# Editing an antibody Fv against an EexN family lipoprotein

The site on this EexN family lipoprotein from Enterobacterales poses a problem of mixed chemistry. Its helices and loops present lysines and arginines alongside acidic and aromatic side chains, so a binder must accommodate both charges while covering nonpolar surface. All structures and binding outcomes here were predicted by computation, and none was measured.

Target: MKKSIYLISAVVLAISITACKEQKSEAWYKDHPTETYNTYSDCLKSGESSDNCEFSYRAAKMFARSDNPEISNKFTELFNKKDEIRKQLTN

Starting Fv: VH: QVQLLESGGGLVQPGRSLRLSCAASGFTLSSYEMHWVRQPPGKGLEWVSGSDSDGSSTVYADSVKGRFTISRDSAKNSLHLQMNSLRVEDTALYYCAKADIKYIEGFGFEDYFGIWGQGTMVTVSS VL: AIRMTQSPSSLSASVGDRVTITCRASQSVNSELNWYQQKPGKAPNLLIYAASILQSGVPSRFSGSGSGTDFTLTISSLQPEDFATYYCQQDQSPYWTFGGGTKVEIK

Predicted starting complex, target first:
């Protein structure tokens, strides 16, 4: 009973912490174009340099090279806005 | 310490094939984008092909697309360029280059060719 | 693919001169522009990345500027070891391209 309640509390805390700081691999991002776009876009806005930001950047470059023009155009457009987004970051 | 060594160049006739190798030491290829860049004698640098870290994404210059294939051999820690249907215009010194990524505050992640080999010469003539 | 046009293709200069080399992209590459130096018989070496950031160990007489389509490499006071060929290179596009190079020769 107490052990189960403690485990649920620990799992909730771990989920909350990992949900805010969840680590993904570069390979994971290469399989998830939507999450790659969202993560890398957020990294550009925040200036964050975490592993998730580096891995999503690397995957975003791969998607910009995609033979699927819907995917490649979307990521190329994001890269085209890179300096504009970073200007908003710097004061 | 970190080094790239190209090999496999030579003199070949037009229409023939040649396979270049690039041996890496001091680092593991699987962590980095790798590229081939060529330089015809007395001329400028021309990017030829690139492979992302795991080889899942490859890109080619229009001048070599369909004729050249970039690949990796993780067991040998080497990069390769299979060159088919060679033309006189493919005559060049072929460099292997490692792309580096660096985080720069205010700029984000930036790419450049940080480590180059010494090149291997390919001469295509009849 | 994004075309990179360097000018001039060559120049003659004396030690102590201020040297300016330009690079123009056929479409915007933001700040994704690198500069390399190549001496005869040697592989290229990185000088500048992200248009304006000096690589570690590069003398402060080298500087880069520009964004979008127009970029400049400047050597404020040319030294004997700076006689070389200089290349710009964009890494914005998935097909990375070099400029045609600028050869800096002794006058």
């Amino acid at each position: 009973m107490k052990k189960s309640i403690y485990l649920i509390s620990a799992v909730v805390l771990a989920i909350s912490i990992t949900a805010c700081k969840e680590q993904k691999s570069e390979a994971w991002y290469k399989d998830h174009p939507t999450e790659t776009y969202n993560t890398y876009s957020d990294c550009l806005k925040s200036g964050e340099s975490s592993d998730n930001c580096e891995f999503s950047y690397r995957a975003a470059k791969m998607f910009a090279r995609s033979d699927n023009p819907e995917i490649s155009n979307k990521f190329t457009e994001l890269f085209n806005k890179k300096d504009e987004i970073r200007k908003q970051l710097t004061n | 310490q970190v080094q790239l060594l190209e090999s496999g160049g030579g003199l070949v006739q037009p229409g023939r094939s040649l396979r270049l190798s690039c041996a890496a030491s001091g680092f593991t290829l699987s962590s980095y984008e790798m590229h081939w860049v060529r330089q015809p004698p007395g001329k400028g640098l021309e990017w030829v092909s690139g492979s992302d870290s795991d080889g899942s994404s490859t890109v080619y210059a229009d001048s070599v697309k369909g004729r050249f294939t970039i690949s990796r051999d993780s067991a040998k820690n080497s990069l390769h360029l299979q060159m088919n249907s060679l033309r006189v215009e493919d005559t060049a010194l072929y460099y292997c280059a490692k792309a580096d990524i660096k985080y720069i505050e205010g700029f984000g992640f930036e790419d450049y060719f940080g480590i180059w080999g010494q090149g291997t010469m390919v001469t295509v003539s009849s | 693919a994004i075309r990179m046009t360097q000018s001039p293709s060559s120049l003659s200069a004396s030690v102590g001169d201020r040297v300016t080399i330009t690079c123009r992209a056929s479409q915007s590459v933001n700040s994704e522009l690198n500069w390399y130096q190549q001496k005869p018989g040697k592989a290229p070496n990185l000088l500048i990345y992200a248009a304006s950031i000096l690589q570690s160990g590069v003398p402060s007489r080298f500087s880069g500027s520009g964004s979008g389509t127009d970029f400049t490499l400047t050597i404020s006071s040319l030294q004997p070891e700076d006689f070389a060929t200089y290349y710009c290179q964009q890494d914005q596009s998935p097909y990375w391209t070099f400029g045609g190079g600028t050869k800096v020769e002794i006058k």

Binder residues carry H: (heavy) or L: (light), and target residues have no prefix. Numbering is sequential along each chain. Each design was built on and compared with the reference, the best design up to that point.

## 1. H:p.Asp54Asn + H:p.Phe109Val

The modelled interaction became much weaker. No reliable pose emerged, so the new contacts could not be read. H:Asp54 had formed a salt bridge with Lys30, while H:Phe109, in CDR-H3, had rested against Ser49, Cys53, Glu54 and Tyr57. Valine may be too small to cover that patch, though the edits were not separated. The starting Fv remained the reference.

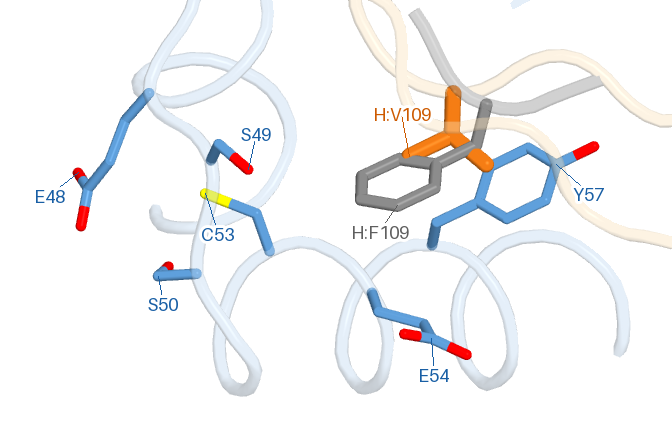
H:p.Phe109Val near Ser49, Cys53, Glu54 and Tyr57, with the old side chain gray, the new one orange and target residues blue. Each close-up shows one of several predicted models, with close polar atoms joined by dashes; the text goes by what most predictions agree on, which may be fewer bonds.

## 2. L:p.Ser52Thr + L:p.Pro94Lys

This pair strengthened the modelled interaction and became the reference. In CDR-L3, L:Pro94 had lain against Ala64 and Arg65; lysine kept the Arg65 contact and reached Asp67 with a salt bridge. L:Thr52 hydrogen-bonded to Arg86, where serine had no lasting contact. Either new polar link could have helped.

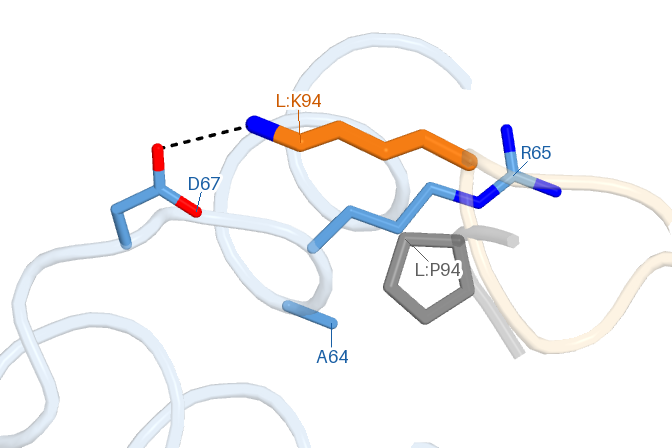
L:p.Pro94Lys with Ala64, Arg65 and Asp67.

## 3. H:p.Ser53Asn + H:p.Phe107Ile

The modelled interaction grew stronger, and both edits were carried forward. H:Asn53, in CDR-H2, preserved serine's hydrogen bond to Glu26. H:Ile107 stayed against Arg86 but gave up phenylalanine's contact with Thr90, and L:Asn30 gained a hydrogen bond to Asp83. These modest shifts did not clearly explain the gain.

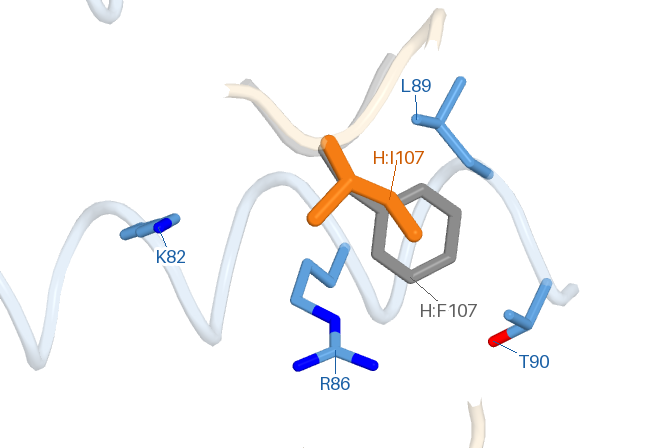
H:p.Phe107Ile beside Arg86, Leu89 and Thr90.

## 4. H:p.Phe109Tyr + L:p.Ser31Glu

A large weakening of the modelled interaction followed, and the pair was dropped. H:Tyr109 hydrogen-bonded to the Ser50 backbone but lost the packing against Ser49. L:Ser31 had hydrogen-bonded to Asp83 and Arg86; glutamate formed a salt bridge with Arg86 but brought negative charge close to Asp83. That repulsion, the added hydroxyl, or both may have been costly.

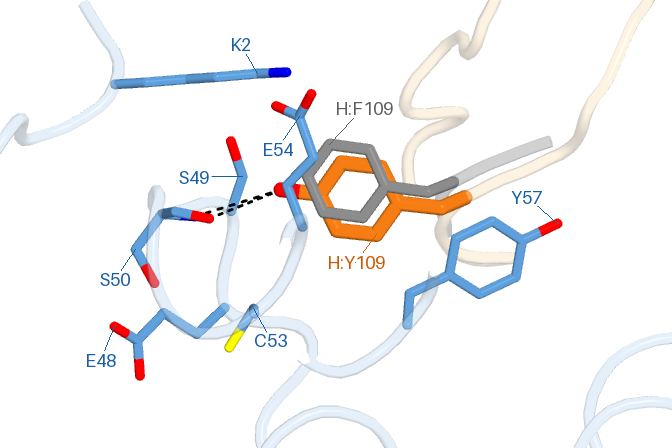
H:p.Phe109Tyr among Ser49, Ser50, Cys53, Glu54 and Tyr57.

## 5. L:p.Gln92Phe

This edit made the modelled interaction stronger and entered the reference. Like glutamine, L:Phe92 hydrogen-bonded to Arg65 through its backbone, and the ring gained no steady contact of its own. Elsewhere, H:Ile107 reached Leu89 and H:Glu110 paired with Arg86, while some hydrogen bonds disappeared. The benefit may therefore have been indirect.

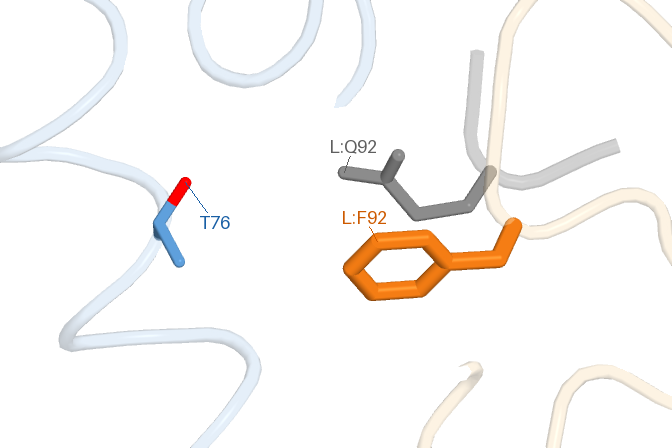
L:p.Gln92Phe shown with Thr76.

## 6. H:p.Asn53Leu + H:p.Asp54Met

The modelled interaction was essentially unchanged, so the reference stood. H:Asn53 had hydrogen-bonded to Glu26 and Lys30, whereas leucine simply leaned on Glu26. H:Met54 lost the Lys30 salt bridge and found no stable partner. These polar contacts appeared dispensable, perhaps because water competes well for them.

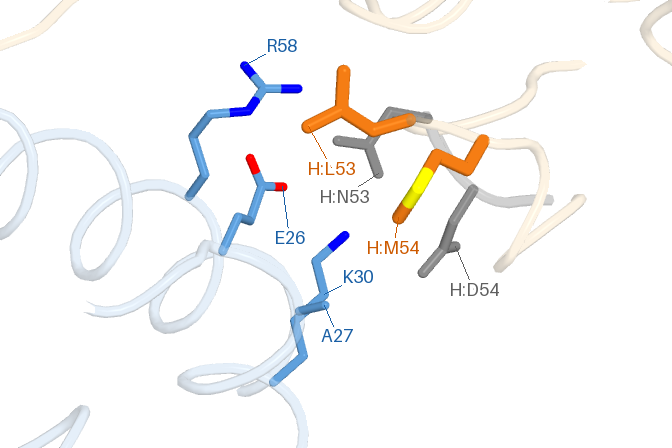
H:p.Asn53Leu + H:p.Asp54Met near Glu26, Ala27, Lys30 and Arg58.

## 7. H:p.Phe109Arg

With arginine here, the modelled interaction weakened, and phenylalanine was retained. H:Arg109 added a salt bridge to Glu54 and hydrogen bonds to the Ser49 and Ser50 backbones. However, packing against Ser49 and Cys53 disappeared, as did that of H:Ile101 against Glu54. The new polar bonds apparently could not replace a snug nonpolar ring.

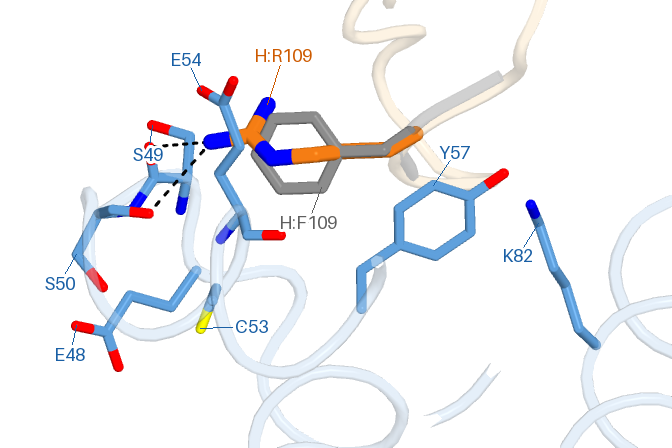
H:p.Phe109Arg with Ser49, Ser50, Cys53, Glu54 and Tyr57.

## 8. H:p.Ala99Ile + H:p.Phe109Tyr

The modelled interaction came out weaker, and neither edit was kept. H:99 made no steady target contact as alanine or isoleucine. H:Tyr109 traded packing on Ser49 for hydrogen bonds to Ser49 and the Ser50 backbone. Together with design 4, this suggested that the patch disfavors a polar tip, although tyrosine was never tested alone.

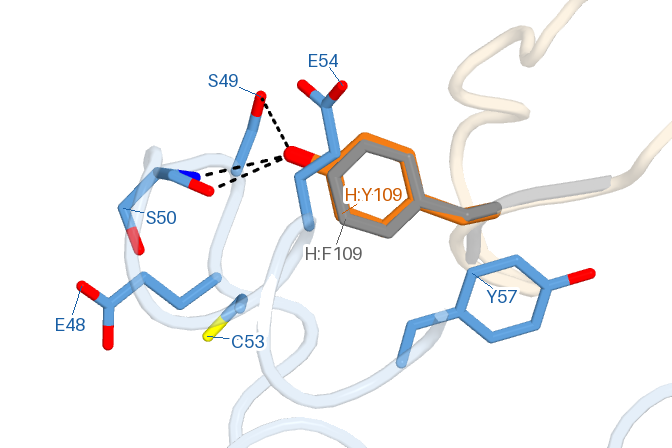
H:p.Phe109Tyr beside Ser49, Ser50, Cys53 and Tyr57.

## 9. L:p.Asp91Arg

The charge reversal left the modelled interaction far weaker and was discarded. L:Arg91 retained aspartate's backbone hydrogen bond to Arg65 and added a bond to Tyr57, but it sat near Lys61, Arg65 and Lys82. Both H:Glu110 and L:Glu32 lost their salt bridges to Arg86. Repulsion within this basic cluster was the likely cause.

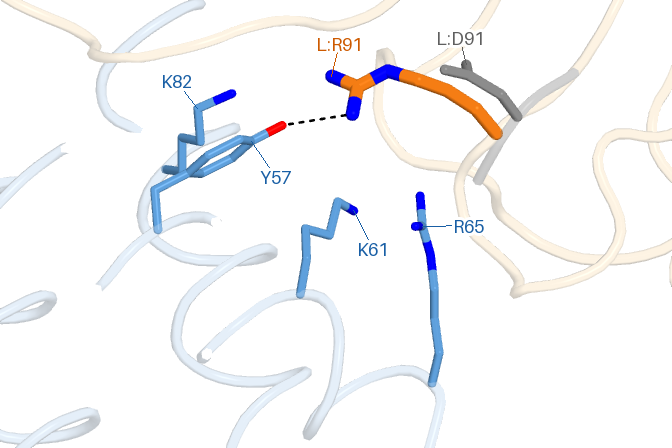
L:p.Asp91Arg among Tyr57, Lys61, Arg65 and Lys82.

## 10. H:p.Glu110Asp

The modelled interaction weakened sharply, so glutamate stayed. H:Asp110 still formed salt bridges with Lys82 and Arg86, and the contacts did not account for the loss. Being a methylene shorter, aspartate may have reached the same partners only with poorer geometry or strain in the loop.

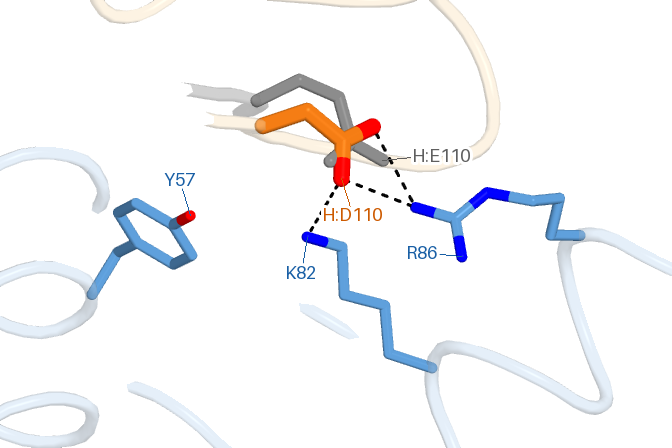
H:p.Glu110Asp with Tyr57, Lys82 and Arg86.

## 11. H:p.Phe109Asp + H:p.Asp111Ser

These edits produced a much weaker modelled interaction and were set aside. H:Asp109 still touched Tyr57 but no longer covered Ser49, Cys53 or Glu54. H:Asp111 had packed against and hydrogen-bonded to Tyr57 while pairing with Lys61; serine only grazed Tyr57. Lost packing and the lost charge pair could each have contributed.

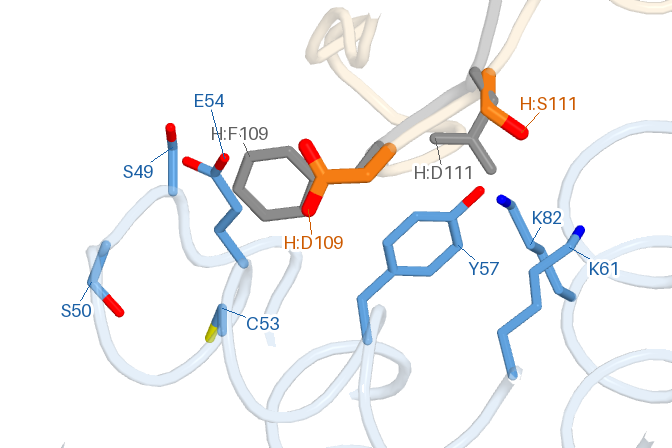
H:p.Phe109Asp + H:p.Asp111Ser near Cys53, Glu54, Tyr57 and Lys61.

## 12. H:p.Ile107His + L:p.Glu32Phe

The reference held, as the modelled interaction got weaker. H:His107 made a backbone hydrogen bond to Lys82 but abandoned isoleucine's packing against Arg86 and Leu89. L:Phe32 settled against Lys61 and Phe79 at the expense of glutamate's salt bridge to Arg86. Both edits thus withdrew contacts from Arg86, a plausible source of the loss.

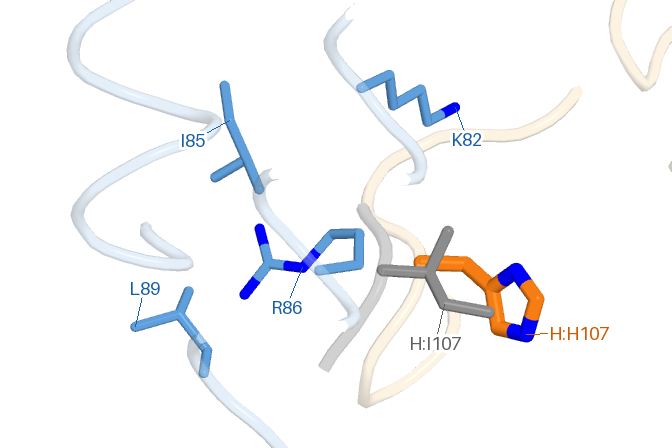
H:p.Ile107His beside Lys82, Ile85, Arg86 and Leu89.

## 13. H:p.Ser31Phe + H:p.Glu110Val

The modelled interaction was greatly weakened, and the pair was not adopted. H:Phe31 merely brushed Arg58, where serine had no persistent contact. H:Val110 lost the salt bridges to Lys82 and Arg86, and the pose shifted, taking H:Ile107 off Arg86 and Leu89. Given design 10, removing the glutamate was the likelier cause, though it was not isolated here.

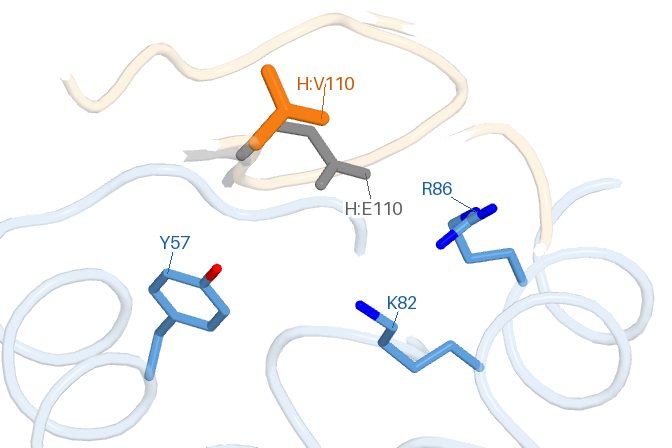
H:p.Glu110Val near Tyr57, Lys82 and Arg86.

## 14. H:p.Asp54Glu + L:p.Lys94Tyr

A weaker modelled interaction resulted, leaving the reference in place. H:Glu54 did not maintain the Lys30 salt bridge despite its charge. L:Tyr94 still lay against Arg65 but lost lysine's bonds to Asp67 and the Arg65 backbone. Since design 6 had tolerated losing the Lys30 bridge, the lysine's removal seemed the more probable reason.

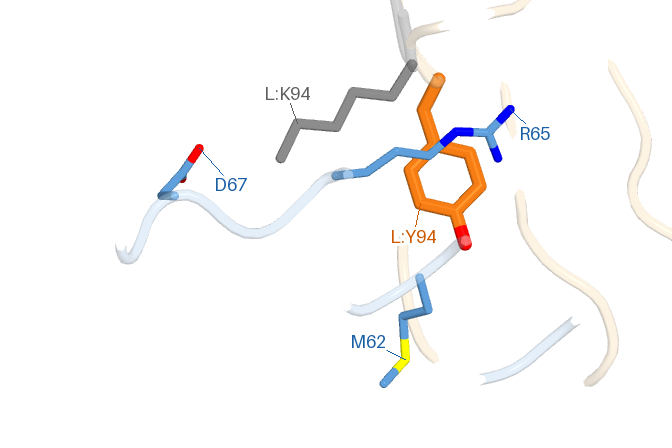
L:p.Lys94Tyr with Met62, Arg65 and Asp67.

## 15. H:p.Ile101Ala + L:p.Lys94Pro

The modelled interaction became far weaker, and these edits were not kept. H:Ile101 had nestled against Glu54, Tyr57 and Arg58, whereas alanine only skimmed Glu54 and Arg58. Restoring L:Pro94 preserved packing on Arg65 but removed the bonds to its backbone and to Asp67. Both losses probably mattered, in unknown shares.

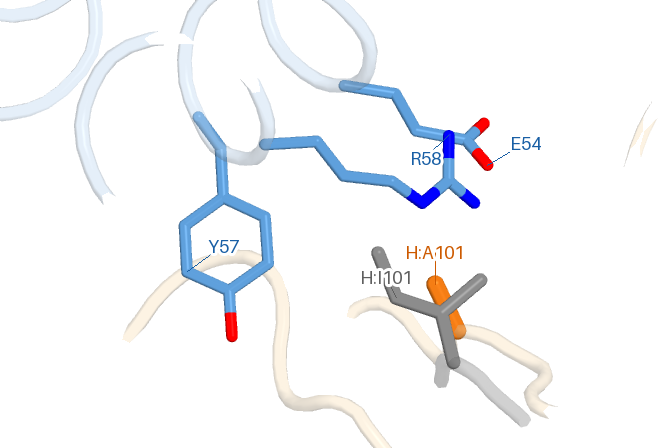
H:p.Ile101Ala beside Glu54, Tyr57 and Arg58.

## The resulting Fv

Design 5 was the best overall, carrying H:p.Ser53Asn + H:p.Phe107Ile + L:p.Ser52Thr + L:p.Gln92Phe + L:p.Pro94Lys. Its modelled interaction was much stronger than that of the starting Fv, and its interface was predicted with confidence.

Final Fv: VH: QVQLLESGGGLVQPGRSLRLSCAASGFTLSSYEMHWVRQPPGKGLEWVSGSDNDGSSTVYADSVKGRFTISRDSAKNSLHLQMNSLRVEDTALYYCAKADIKYIEGIGFEDYFGIWGQGTMVTVSS VL: AIRMTQSPSSLSASVGDRVTITCRASQSVNSELNWYQQKPGKAPNLLIYAATILQSGVPSRFSGSGSGTDFTLTISSLQPEDFATYYCQQDFSKYWTFGGGTKVEIK

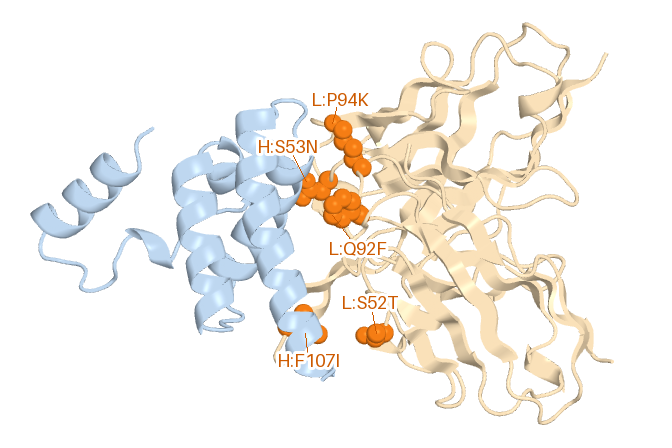
The whole final complex, with the target pale blue, the binder pale orange and side chains that differ from the start as orange spheres.

## What this target wants from a binder

The predictions favored a CDR-H3 combining nonpolar packing with precisely placed acids. Single edits supported phenylalanine at H:109, over Ser49, Cys53, Glu54 and Tyr57, and glutamate at H:110, reaching Lys82 and Arg86. Paired edits pointed less firmly to isoleucine at H:101 against Glu54, Tyr57 and Arg58, isoleucine at H:107 against Arg86 and Leu89, and aspartate at H:111 for Tyr57 and Lys61.

In the light chain, they favored aspartate over arginine at L:91 and phenylalanine over glutamine at L:92. Paired edits also suggested lysine at L:94 for Asp67, serine at L:31 beside Asp83, and glutamate at L:32 for Arg86. H:53 and H:54 appeared more permissive.

The predictions argued against adding positive charge near Lys61, Arg65 and Lys82, shortening the acid at H:110 and, more tentatively, placing an acid beside Asp83. They also disfavored trading the ring's packing at H:109 for extra hydrogen bonds.